A surface made largely of aliphatic side chains and glycines offers a binder much to bury but few polar groups with which to fix its position. Such is the site considered here, on a beta-barrel domain-containing outer membrane protein from Vibrionaceae, where a mostly nonpolar sheet is bordered by a short helical segment and acidic loops. All structures are models, and each outcome is a computed shift in binding rather than an experimental observation.

Target: MKKYLLALGLMMAVPFSAQASQAVGIFFGSPMSGIQYKHHDLRFSLGIDDFGLAFDKTFNLGSLTKDPGMNNLYTFVGAQYVDNKYNKLGVRGGIGFQVPVDSFEFYGEVGPTLYVVEDVDLELEGQLGFRIRF

Starting minibinder: VKISKKDQKKIVKDFKEIKKDLYKKLAEVEEEEEEEEEEGNEELVPALSFIKAIIIALIIILTVNTAALEVVLAIDDDDDHN

The predicted pose of the binder on its target:
């Protein structure tokens, strides 16, 4: 192993430790429930009950408003696929809250999902979840 | 809720109008927030910041949903013939 790979690994590890910006968790809701991985402002979800995938970008509203009092609120947008007989592919968005407690993070969100396969269908959907940050 | 093709076109128009109004309101709220900060109004600044957060969230949600509907309508228009 070359000393450059070790040095690169150390530099990457230091920023991760200082930022603590990764999390894994579980969620329950509509259209799916399952497990998720969050990296910075990107969120990847895998539905287990019905197979599904979601990819979201989150925006911290405290940052967008420059008001730390809003740091527990976020908005999100994303795309999802859910393998059920009514709705498959959709675009989602909404507003949520997150409550960090030590390494844990509880969250809840709600928003519209616009399904676009066969028929256009607008549904109000939401989820509750729990993440462990590391 | 299923949305007919006629309603999809109406919704796109309405969302664009609402987004335009939200941008105007955001600019008004930001200007008022700066003025109240300079005057030291401790009660108004947090309220204006919350309103700003809601407006920003709505703009983002509307932008994504409008773009998705426009793509769907563009595909349908390409396939439709009178």
């Amino acid at each position: 192993m070359k000393k450059y790979l070790l040095a690169l690994g150390l530099m990457m590890a230091v920023p991760f430790s200082a930022q603590a910006s990764q999390a894994v968790g579980i969620f329950f809701g509509s259209p799916m429930s399952g497990i998720q991985y969050k990296h910075h402002d990107l969120r990847f979800s895998l539905g287990i009950d019905d197979f599904g995938l979601a990819f979201d970008k989150t925006f911290n509203l405290g940052s967008l408003t420059k008001d730390p009092g809003m740091n527990n609120l976020y908005t999100f947008v994303g795309a999802q696929y859910v393998d059920n007989k009514y709705n498959k592919l959709g675009v989602r968005g909404g507003i949520g809250f997150q409550v960090p407690v030590d390494s844990f993070e509880f969250y809840g969100e709600v928003g519209p999902t616009l399904y676009v396969v066969e028929d256009v269908d607008l549904e109000l959907e939401g989820q509750l979840g729990f993440r462990i940050r590391f | 809720v299923k949305i007919s093709k006629k309603d999809q076109k109406k919704i796109v128009k309405d969302f664009k109008e609402i987004k335009k109004d939200l941008y105007k309101k955001l600019a008004e709220v930001e200007e008022e927030e700066e003025e109240e900060e300079e005057e030291g109004n401790e009660e108004l600044v947090p309220a204006l910041s919350f309103i700003k957060a809601i407006i920003i969230a709505l703009i983002i949600i509307l932008t994504v949903n409008t773009a998705a509907l426009e793509v769907v309508l563009a595909i349908d228009d390409d396939d439709d013939h009178n």

The 82-residue binder pairs its N-terminal loop with target residues 120 to 123 and lays its second helix across the sheet. Each step changes the best design so far, called the incumbent.

## Step 1: V1A+S49K

V1A+S49K is inferior by the score. V1, at the binder's tip, makes backbone hydrogen bonds to target D121, L122 and E123, while S49 in helix 2 hydrogen-bonds to target D67. The variant cannot be placed reliably. Alanine can make the same backbone bonds, so suspicion falls on the long lysine, although neither change is tested alone.

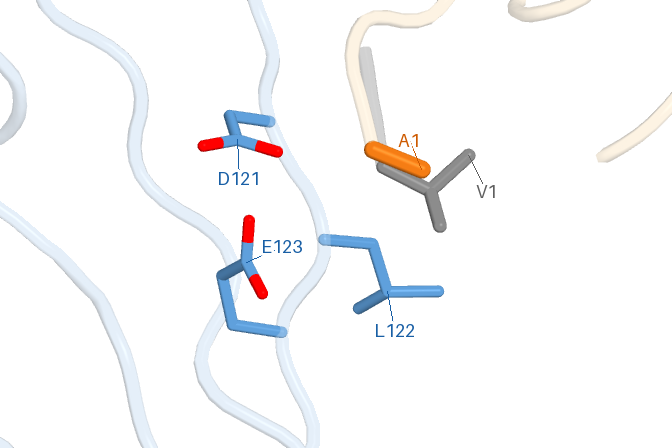
V1A beside target D121, L122 and E123, with the old side chain gray, the new one orange and target residues blue. Each close-up shows one of several predicted models, with close polar atoms joined by dashes; the discussion ignores those that don't recur across predictions.

## Step 2: K2N+S49L

The score finds K2N+S49L inferior. Asparagine lacks the charge for K2's salt bridge from the N-terminal loop to target D121, and leucine lacks S49's hydroxyl for target D67. Either loss could matter, but no dependable complex emerges.

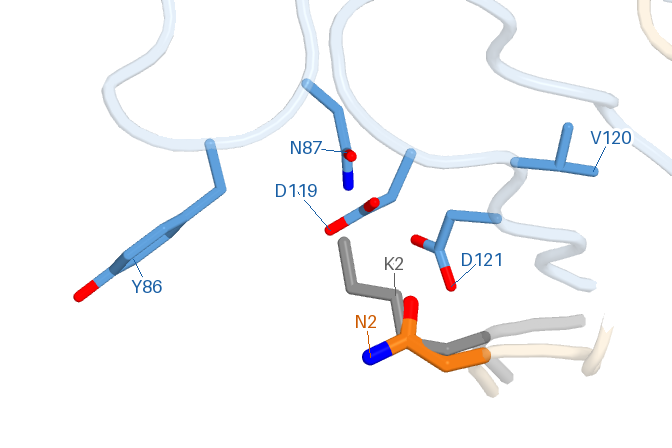
K2N near target D119, V120 and D121.

## Step 3: K2R+L69F

With K2R+L69F, the design is inferior by the score. Arginine preserves the loop's charge, while phenylalanine enlarges a helix 2 residue resting on target L114. Shape may be the difficulty, but the binding mode is too uncertain to tell. The starting design remains the incumbent.

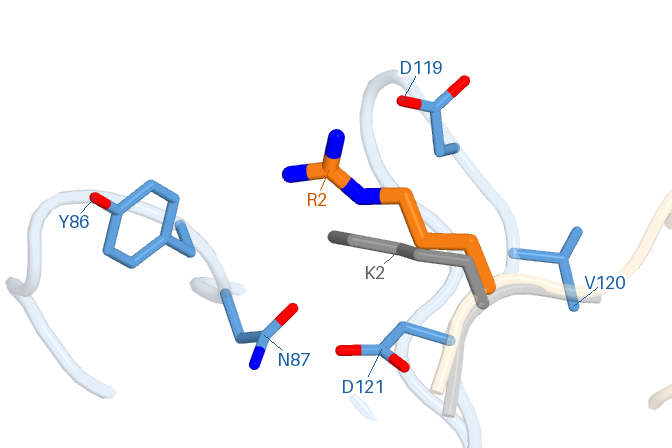
K2R near target D119, V120 and D121.

## Step 4: V1S+N65L

V1S+N65L is far superior by the score and becomes the incumbent. S1 keeps the terminal backbone bonds. In helix 2, N65 only grazes target V91, P112 and L114, whereas L65 settles against V91 and P112. Replacing an amide with hydrocarbon on this nonpolar patch plausibly helps, though the two changes are not separated. Binder K2 also moves its salt bridge from target D121 to D119, and binder I61 gains target G93.

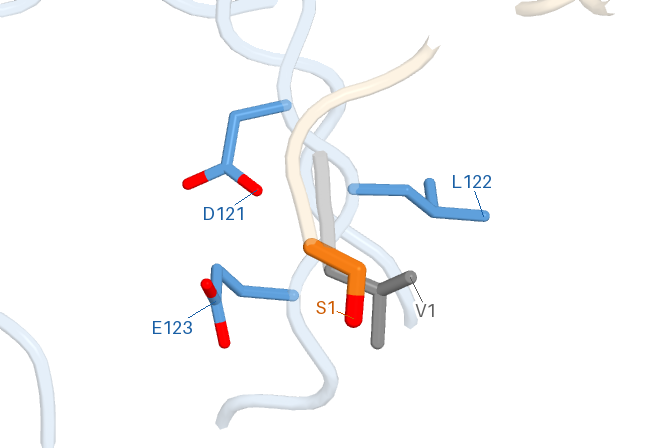
V1S beside target D121, L122 and E123.

## Step 5: L65P

L65P proves far inferior by the score, and no trustworthy arrangement is found. Proline removes the leucine that covers target V91 and P112. Lacking a backbone NH, it probably also distorts helix 2.

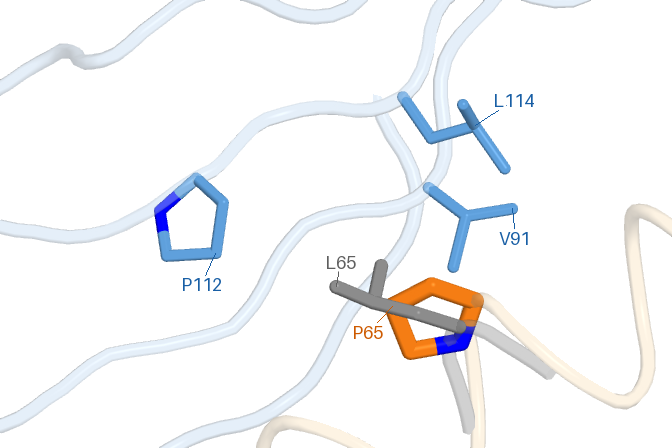
L65P laid onto the earlier design's pose, with target V91, P112 and L114.

## Step 6: F50Q+K52R+I61F

By the score, F50Q+K52R+I61F is far inferior. In the incumbent's helix 2, F50 lies on target M70 and L73, K52 on T65, and I61 on G93, G94 and P112. Glutamine gives up a hydrophobic ring and phenylalanine may crowd the sheet, but the variant has no reliable placement from which to assign blame.

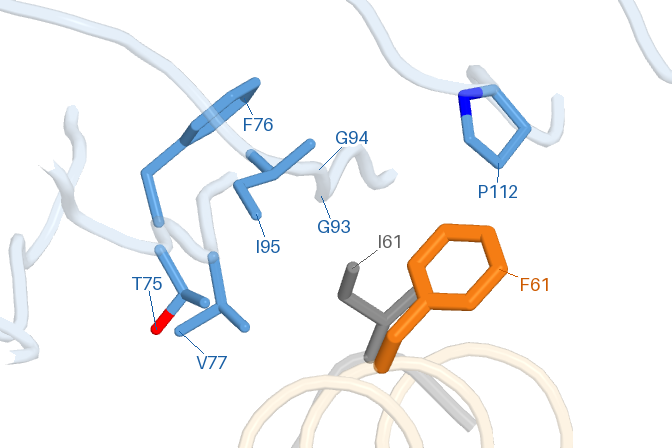
I61F among target T75, V77, G93, G94 and P112.

## Step 7: I61F+A68P

I61F+A68P is far inferior by the score, with its position on the target unresolved. The ring again replaces I61 over the target's glycines, and proline replaces the helical alanine touching target V91. Since proline could disrupt the helix by itself, the effect of F61 remains uncertain.

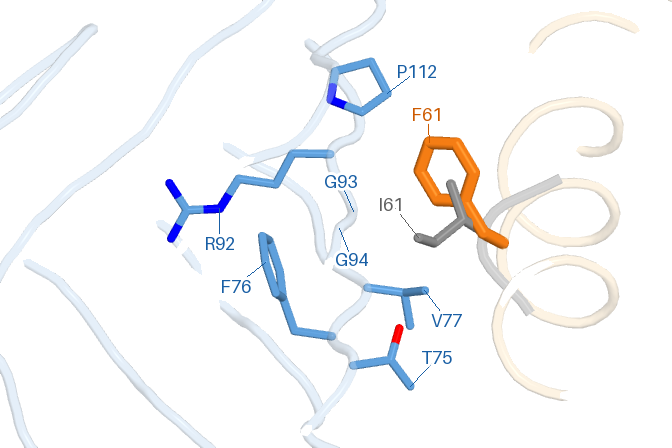
I61F among target V77, R92, G93, G94 and P112.

## Step 8: I61L

Taken alone, I61L is inferior by the score. Leucine retains target G93 and P112 but loses G94, and binder A57, a turn away, loses target L61, T75 and I95. Glycines leave the sheet's backbone exposed, and isoleucine's branching seems to fit that surface better than its isomer's does.

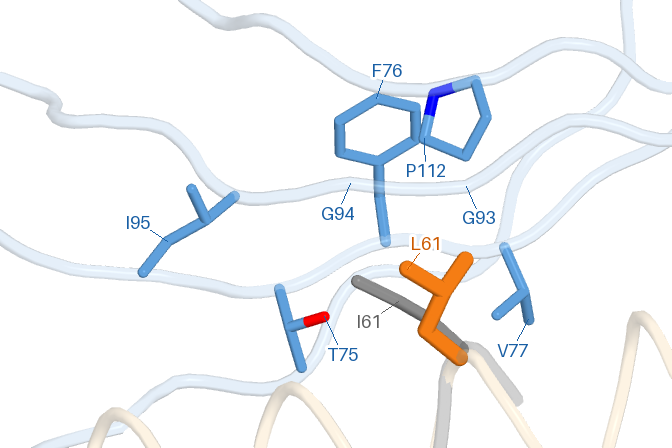
I61L among target T75, G93, G94, I95 and P112.

## Step 9: D77E

The score rates D77E superior, and the change is carried forward. Neither acid, late in the binder's helix 2, touches the target consistently, so contacts do not explain the gain. Glutamate's greater helix propensity is one possible reason.

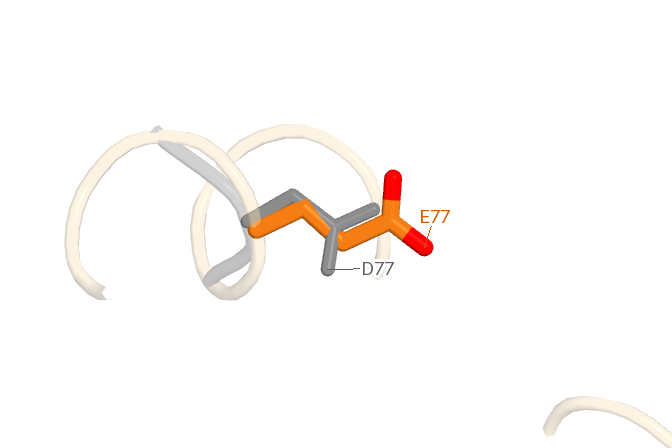
D77E, with no target residue near enough to draw.

## Step 10: S1T+L65F

S1T+L65F is far inferior by the score. T1 preserves the terminal backbone bonds, and F65 adds target R92, G93 and L114 to leucine's partners. Further along the helix, however, binder A53 loses target M70, A57 loses target L61, and I61 loses P112. The ring may gain local contact by displacing the helix, though a role for threonine is not excluded.

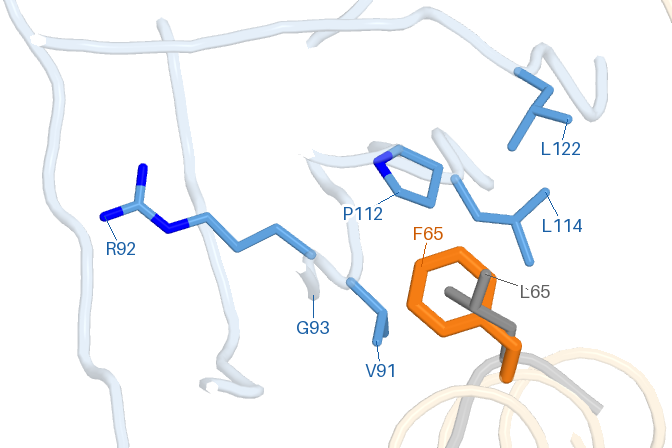
L65F with target V91, R92, G93, P112 and L114.

## Step 11: A53L

The single change A53L is far inferior by the score. Alanine's methyl, on helix 2, sits against target L61 and M70, while the leucine variant finds no convincing fit. The space probably cannot take a larger group, even a hydrophobic one.

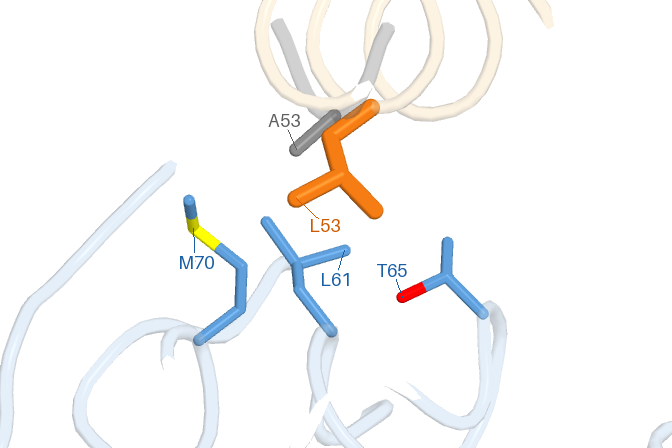
A53L beside target L61, T65 and M70.

## Step 12: I56V

I56V gives a design far inferior by the score. Valine still touches L64 in the target's helical segment, but binder S49 no longer packs against target D67, nor I61 against P112. The shorter side chain may support helix 2 less well, with effects in both directions.

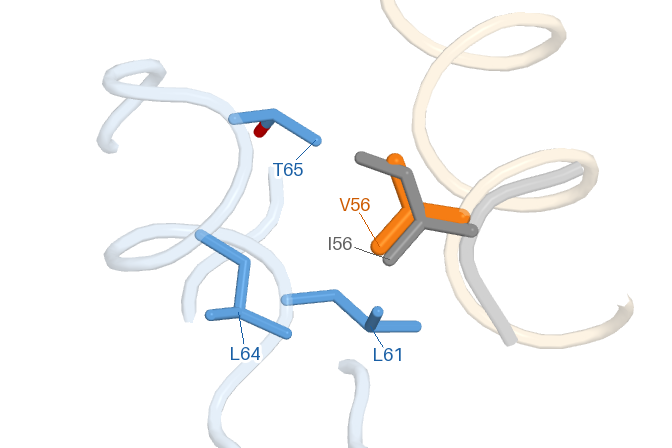
I56V beside target L61, L64 and T65.

## Step 13: F15W+A57S+V64F

Superior by the score, F15W+A57S+V64F becomes the incumbent. In helix 1, W15 brushes target L122, where F15 has no steady contact. In helix 2, S57 gives up target L61, keeps T75 and I95, and adds a hydrogen bond to T75. F64 extends valine's contact with target V77 to G78 and V91, plausibly using the room above a glycine. Binder I60 gains target T75 and L65 gains R92, while I61 loses P112. The three changes cannot be credited individually.

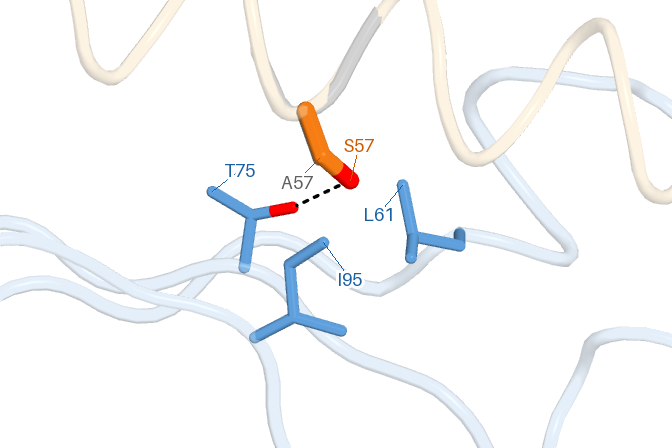
A57S with target L61, T75 and I95.

## Step 14: I3L+I56L

I3L+I56L is about level by the score, and the incumbent stays. In the N-terminal loop, L3 keeps its backbone bond and packing with target V120 but loses L122. In helix 2, L56 still meets target L64. Set beside valine, this suggests that size matters more than branching at position 56.

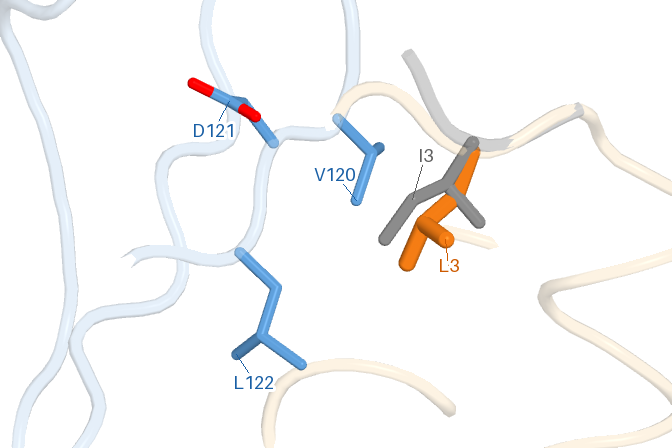
I3L alongside target V120, D121 and L122.

## Step 15: Q8Y+I61W

The score places Q8Y+I61W as far inferior. Y8, in helix 1, rests on target V120 as glutamine does. W61 keeps target G93 and G94, adds I95 and P112, and hydrogen-bonds to T75 and the G94 backbone. Yet binder I3 loses its backbone bond to V120, F50 loses target L73, and I60 loses T75. One or both rings may be accommodated at the expense of the wider fit.

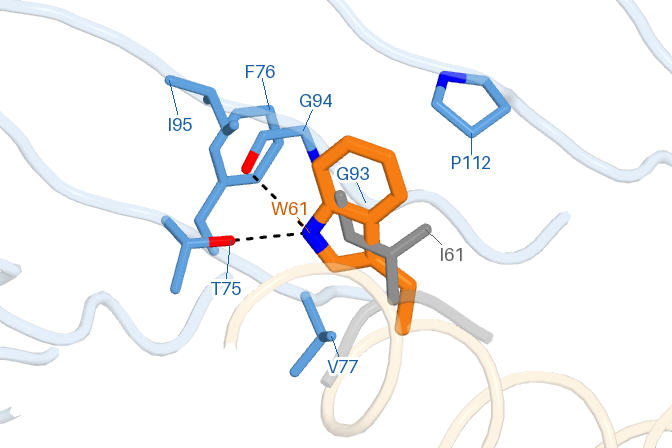
I61W among target T75, G93, G94, I95 and P112.

## Step 16: I11V+L73V

I11V+L73V is superior by the score and is kept. Neither position, in helices 1 and 2 respectively, has a steady target contact before or after. Binder I61 regains target P112 while L69 loses L114, an exchange that does not clearly account for the improvement.

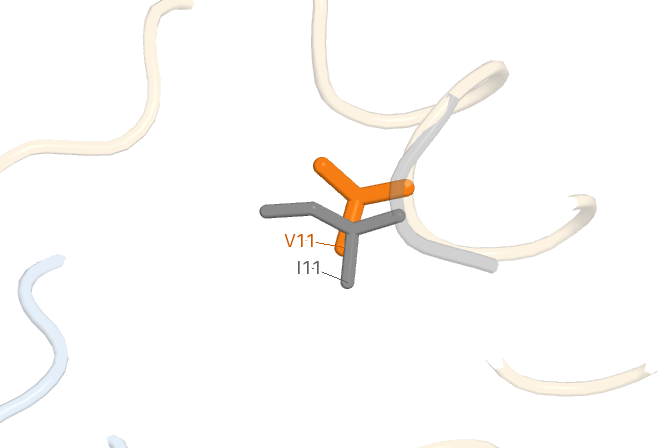
I11V, with no target residue near enough to draw.

## What the site favors

The best design carries V1S+I11V+F15W+A57S+V64F+N65L+L73V+D77E. It is far superior to the start by the score, and its interface is predicted with confidence.

Final minibinder: SKISKKDQKKVVKDWKEIKKDLYKKLAEVEEEEEEEEEEGNEELVPALSFIKAIIISLIIILTFLTAALEVVVAIDEDDDHN

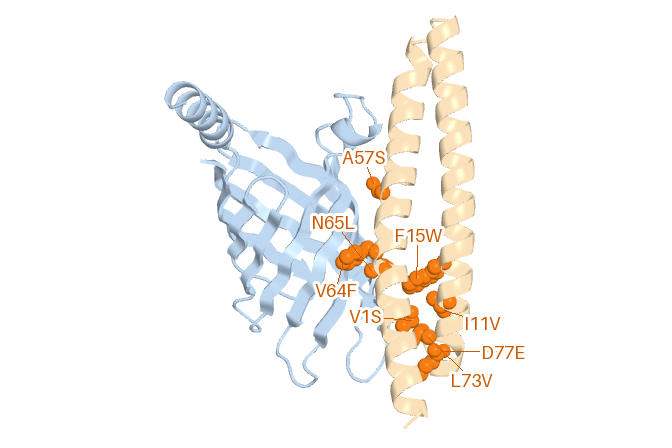
The final complex, with the target pale blue, the binder pale orange and side chains that differ from the start as orange spheres.

The predictions favor a backbone-paired N-terminus joined to a closely fitted hydrophobic helix. Binder residues 1 to 3 bond along target V120 to E123, with K2 supplying a positive charge for D119 and W15 covering L122 nearby. Around the target's helical segment, the preferred design has a hydroxyl at binder position 49 for D67, a ring at 50 for M70 and L73, a small residue at 53, and an isoleucine or leucine at 56. Over the sheet, it has a small S57, whose hydrogen bond to target T75 does not persist in the final model, followed by I60, I61, F64 and L65. Several of these preferences rest on combined changes.

The models argue against proline within the contact helix, added bulk at 53, a shorter side chain at 56 and leucine at 61. Less certainly, they disfavor aromatic rings at 61 and 65, where extra local contacts can come with losses elsewhere along the interface.